The target was a PH (Pleckstrin Homology) domain-containing protein from Georgenia.

Target sequence: MWGMTTAHVTADTLQVRFTRREKIAGLVRDIDLPLAAIRDAQVVPDGLAATHGLRAPGLGLPGYRKIGTWRRPGHRTVVSVSRGRPAVQIAADHPRLDGLLLDVSDPEQLVAAIHGR

Starting binder sequence: QEREEFRKVIREAARIIYELYKLSRNDRELLNIFMLQLEMAYRDNDYEGARELLEHLKKVKEAIEKEAEEAQ

Folding the sequences together gives this model.
């Protein structure tokens, strides 16, 4: 079992923490994203289906798991999602990150925490 | 010619995957997932996907080696 991405809201920051396997497989690192930079957050029912763009860099197993960075022109999303799992979709105004798509254990609670700040 | 270059990319990627397996203290799940991605690229004749995976593996190796040095 790969373990799960964890994310929680502290004071003014969304803290995203990846497992060691996620960091290695997807070449991702832990993220501290100011809440002020978040434009929108919602739960989407199928994280794999919500992932769009070209993988660069990352791991992408069609129909199973995606971990890494997905890119379109001018748009960068960090992704950790699995088949059959919902994900939290976050839109951000940040110079190095336009979005997050995260499979976490309590996605509704995370979205509520983001909106409460 | 193109097939020969493709096979070279596949072989080098496999070599780095096994190296990452050792660097991760024999993490079998990492080995399996990267080998599966490489196998799918090979079966689909996805040269660009294989090259992208190779570049990714090189960066992952560099990141692991740097993390190990900082922990020492």

All structures and changes in binding were predicted by computer, and none was measured in the laboratory.

Following K59L, in helix 3 of the binder, predicted binding to the target was essentially unaltered. Neither the starting design nor the variant could be placed reliably on the target, so there were no contacts to compare. The starting design remained the reference, the design on which each new mutation was made and against which it was judged.

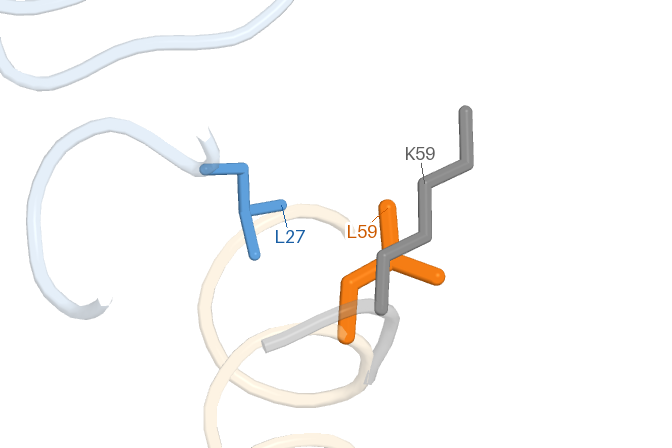
Binder mutation K59L near target L27, with the old side chain in gray, the new one in orange and the target in blue. Dashes in these pictures mark polar contacts in a single prediction; the description keeps to bonds found in a majority of the models.

E67Q, further along helix 3, gave no appreciable change in predicted binding. Removing this negative charge left the binding mode as uncertain as before, and E67 was retained.

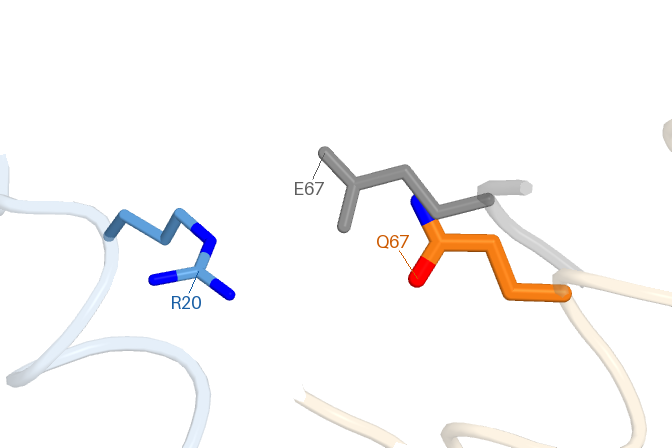
Binder mutation E67Q near target R20.

The Q37E variant, altered in helix 2, was predicted to bind more tightly than the reference. The binder now took up a defined position, in which E37 formed a salt bridge with target R55 and rested against target L61. The new charge pair may have helped to settle this orientation. Q37E was carried forward.

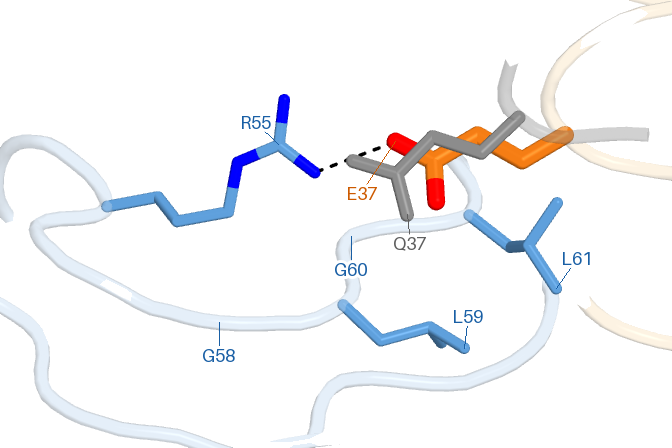
Binder mutation Q37E with target R55, L59 and L61.

Following E29A, in helix 2, modelled binding stayed about the same. Glutamate had touched target W2 and R21, whereas alanine reached only R21. The acidic group and the W2 contact therefore seemed to contribute little, and the mutation was not kept.

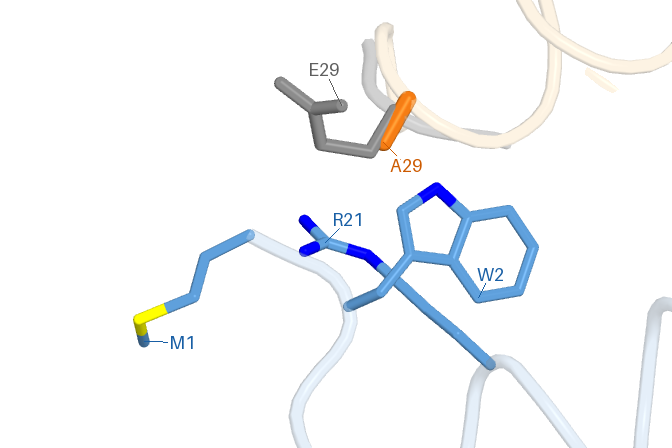
Binder mutation E29A with target M1, W2 and R21.

A63Y, in helix 3, gave a better predicted binder. Alanine had only grazed target L27, but tyrosine lay against target K23, I24 and L27. Its large ring probably covered nonpolar surface that a methyl group could not reach. This variant, carrying Q37E and A63Y, became the reference.

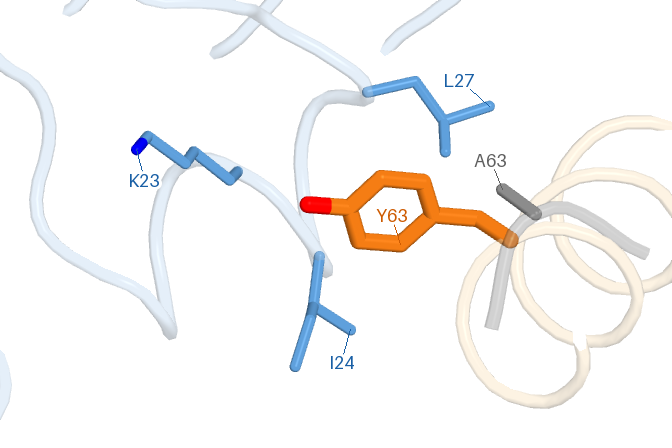
Binder mutation A63Y with target K23, I24 and L27.

The L36N variant was predicted to bind far less tightly than the reference. L36, in helix 2, had packed against target L61; with asparagine there, the complex had no reliable arrangement. A polar amide is costly to bury against a hydrocarbon side chain, which may account for the loss. Leucine was retained.

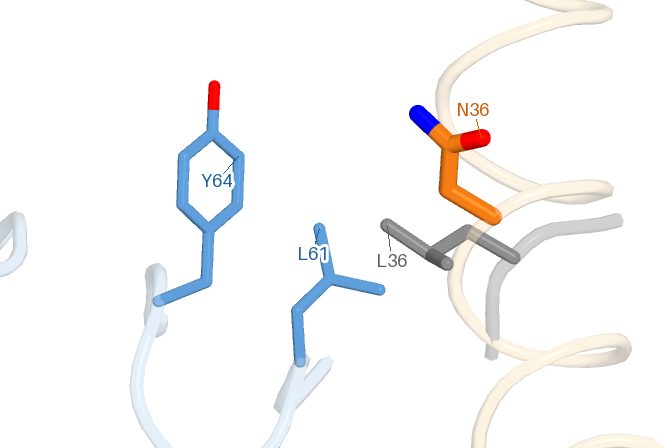
Binder mutation L36N with target L61 and Y64.

Following E37A, predicted binding was greatly enhanced. Alanine gave up the salt bridge to target R55 but kept the contact with target L61. Elsewhere in helix 2, binder M40 gained a contact with L61, while binder I33 lost one with target Y64. A small nonpolar side chain plausibly let the helix sit more snugly on L61 without partly burying a charge. Thus a residue that had improved on its predecessor, and made a salt bridge, could still be bettered. The reference now carried A37 and Y63.

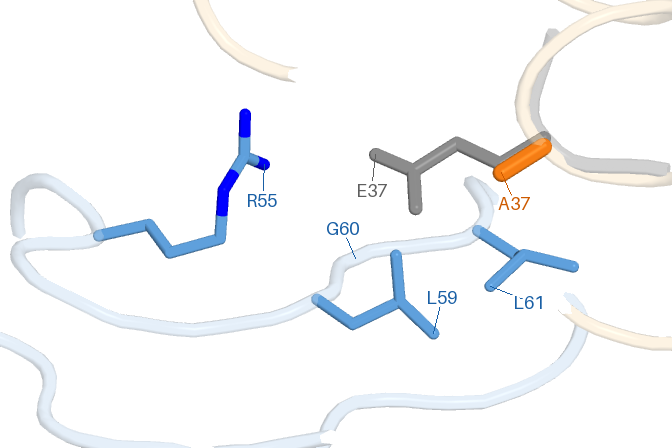
Binder mutation E37A with target R55, L59, G60 and L61.

N26D, in the loop before helix 2, gave a worse predicted binder and was discarded. Neither asparagine nor aspartate made a persistent contact with the target, so the contacts did not explain the decline.

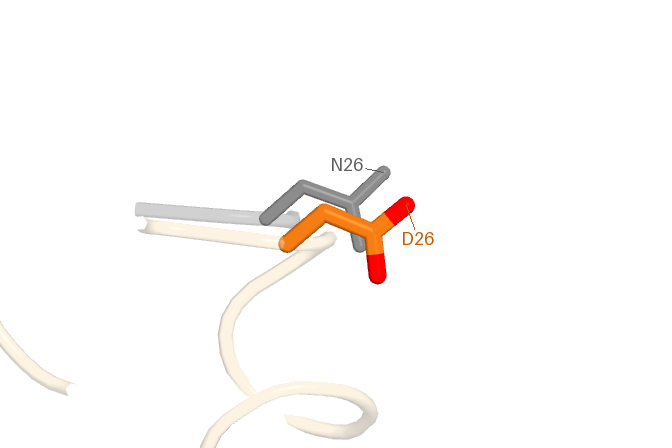
Binder mutation N26D, with no target residue near enough to be shown.

The A37L variant was expected to bind much less tightly than the reference. Alanine had fitted against target L61, but with leucine the binder could no longer be positioned with confidence. Since both residues are nonpolar, the likely difficulty was fitting the branched bulk of leucine against the target strand. A37 stayed.

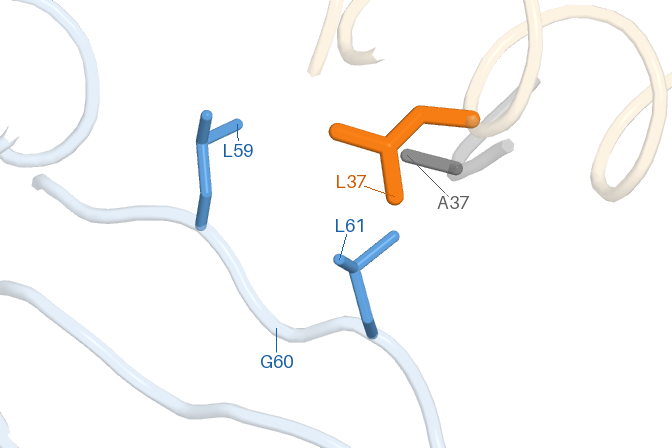
Binder mutation A37L with target L59, G60 and L61.

Following L30K, in helix 2, computed binding was sharply reduced. Leucine had nestled among target W2, R21 and I24. Lysine kept only the R21 contact and brought its positive charge close to target R20. Binder D27 also lost its salt bridge and packing with R21, and binder V60 lost contact with I24. New contacts from binder F34 to target I24 and from binder H56 to target L59 evidently did not compensate. Lost hydrophobic packing and charge repulsion probably both contributed, and the mutation was rejected.

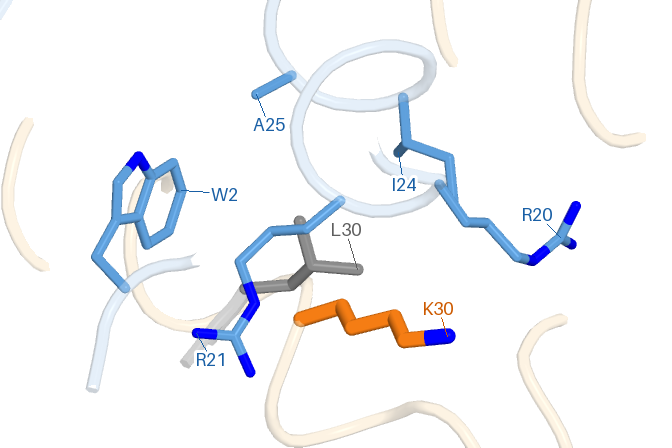
Binder mutation L30K with target W2, R20, R21 and I24.

D27K, in the loop leading into helix 2, gave a much worse predicted binder. Aspartate had lain against target R21 and formed a salt bridge with it, whereas the lysine variant had no well-defined binding mode. Reversing the charge presumably turned attraction into repulsion beside the target's basic helix. D27 was retained.

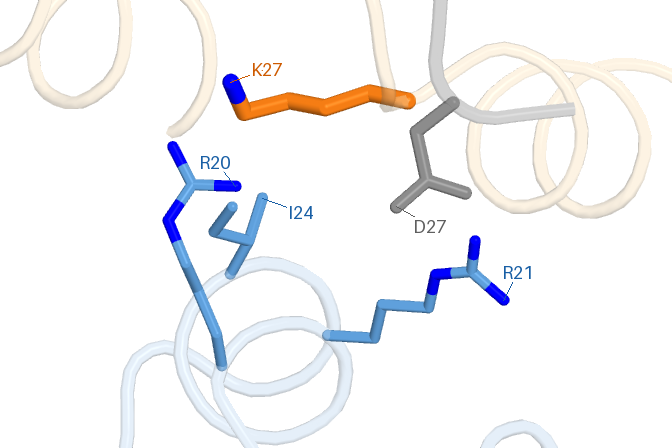
Binder mutation D27K with target R20, R21 and I24.

The E52Q variant, altered in helix 3, was predicted to bind about as tightly as the reference. The salt bridge to target R55 became a hydrogen bond, and binder H56 gained a contact with target L59. A neutral polar partner thus appeared sufficient for R55, but it offered no clear advantage and was not adopted.

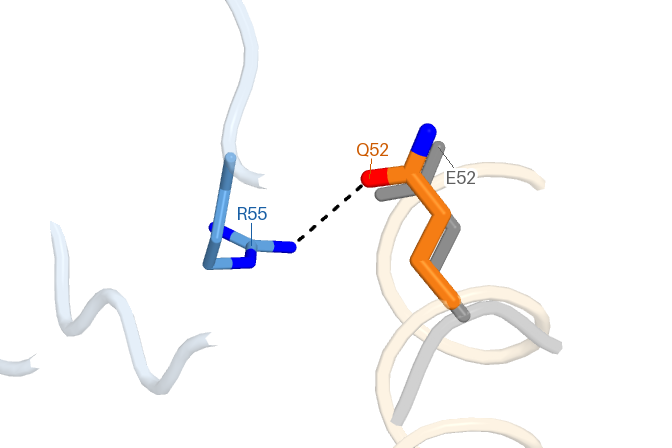
Binder mutation E52Q with target R55.

Following L30V, predicted binding fell steeply. Valine still touched target I24 and added target A25, but it lacked leucine's contacts with target W2 and R21. Its neighbors changed partners too: binder D27 left R21 to pair with target R20 and touch I24, while binder E29 formed a salt bridge with R21. Further away, binder L36 lost its contact with target Y64. Taken with L30K, this suggested that position 30 needed the reach and shape of leucine as well as its hydrophobicity. L30 was kept.

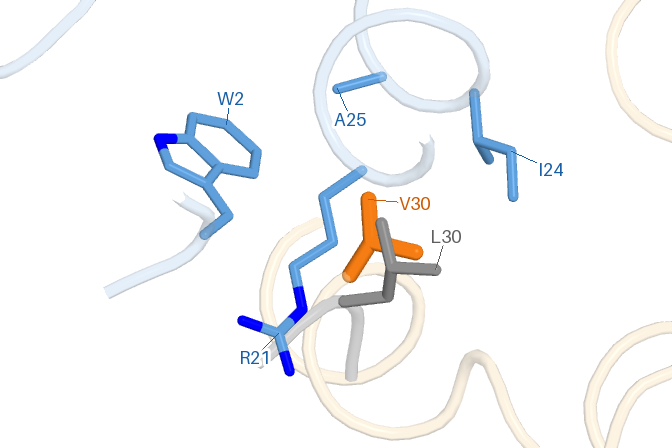
Binder mutation L30V with target W2, R21, I24 and A25.

E29R gave a weaker binder in the prediction. In the current reference, glutamate touched only target R21. Arginine kept that contact, packed against target M1 and hydrogen-bonded to its backbone, but also placed a positive charge beside R21. Because alanine had been tolerated here in an earlier reference, added repulsion was a likelier cause than loss of the acid. The mutation was discarded.

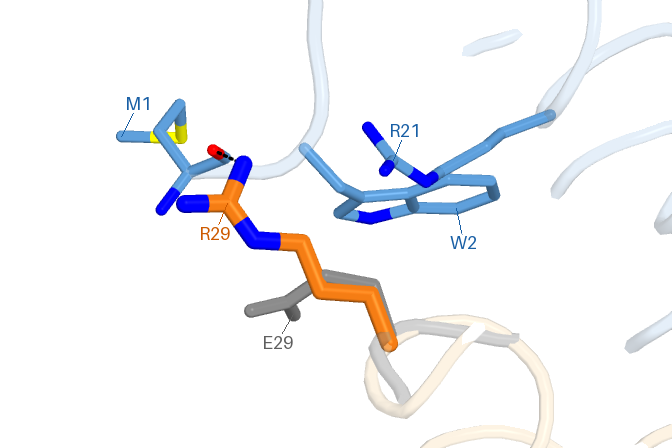
Binder mutation E29R with target M1, W2 and R21.

The A37T variant was modelled as binding less tightly than the reference. Threonine touched target L59 as well as L61, and binder E29 gained a contact with target W2. However, binder I33 and L36 lost their contacts with target L61 and Y64, respectively. The larger, β-branched side chain, which also suits helices less well than alanine, may have displaced helix 2 from its preferred position. Alanine was again retained.

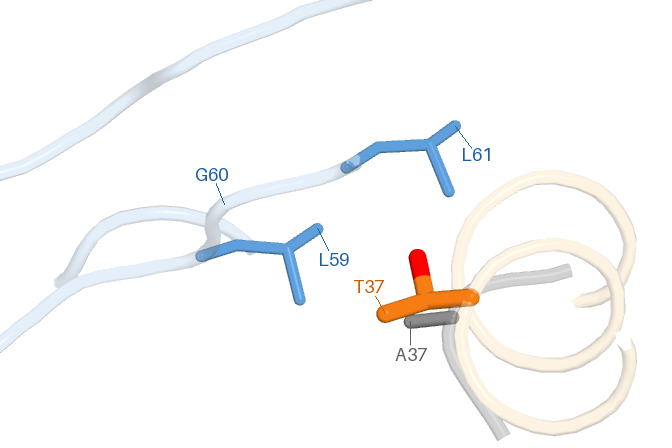
Binder mutation A37T with target L59, G60 and L61.

Following H56Y, in helix 3, predicted binding was reduced. Both side chains hydrogen-bonded to the backbone of target A25 and touched target L27 and G58. Tyrosine, however, exchanged histidine's packing against target G26 and P57 for packing against A25 and L59. The smaller ring may have fitted this glycine-lined surface better, although the contacts alone did not settle the reason. H56 was kept.

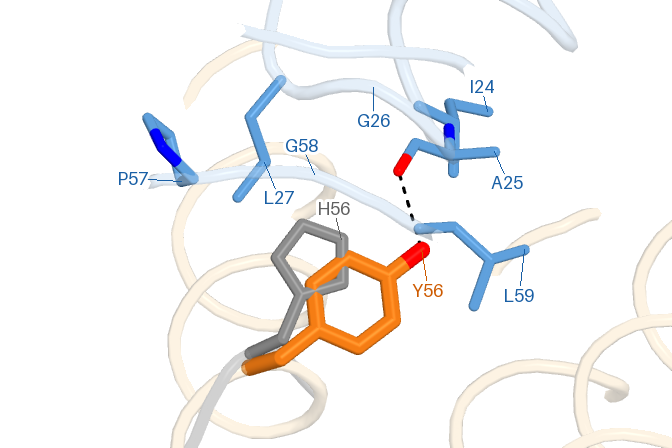
Binder mutation H56Y with target A25, G26, L27, P57, G58 and L59.

The best design overall was the one produced by E37A, which differed from the starting sequence by Q37A and A63Y. It was predicted to bind far better than the starting design, and its interface was modelled with confidence.

Final binder sequence: QEREEFRKVIREAARIIYELYKLSRNDRELLNIFMLALEMAYRDNDYEGARELLEHLKKVKEYIEKEAEEAQ

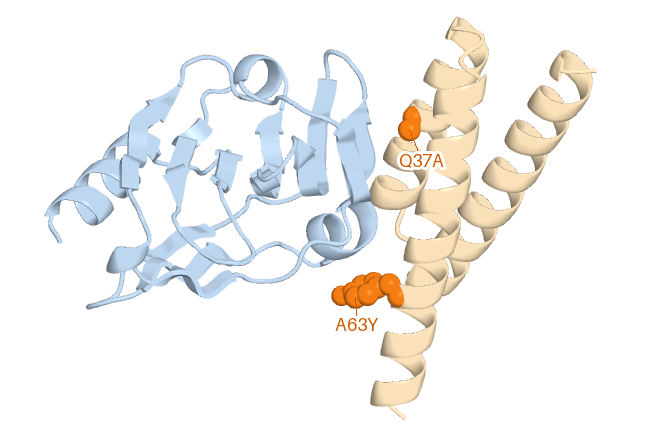
The final complex, with the target in pale blue, the binder in pale orange and the changed side chains, A37 and Y63, as orange spheres.

The predictions favored a binder that laid two helices across the target's nonpolar surface. On helix 2, they favored leucine at position 30, against target W2, R21 and I24, and leucine at 36, against target L61 and Y64. At 37, beside L61, a small side chain was preferred, with alanine outperforming glutamine, glutamate, threonine and leucine. On helix 3, they favored a large aromatic residue at 63, over target I24 and L27, and histidine rather than tyrosine at 56. Binder I33, F34, M40, V60 and I64 completed the hydrophobic face, although none was tested by mutation.

Around this face, the predictions favored acidic or neutral partners for the target's arginines. Aspartate was strongly preferred to lysine at binder position 27, opposite target R21, whereas either glutamate or glutamine served at 52, opposite target R55. Binder E67 paired with target R20, but it was varied only before a defined complex emerged, so its contribution remained uncertain. The changes to avoid were positive charge at binder positions 27, 29 or 30, a shorter side chain at 30, a polar one at 36, added bulk at 37 or 56 and, for reasons the contacts did not reveal, aspartate at 26.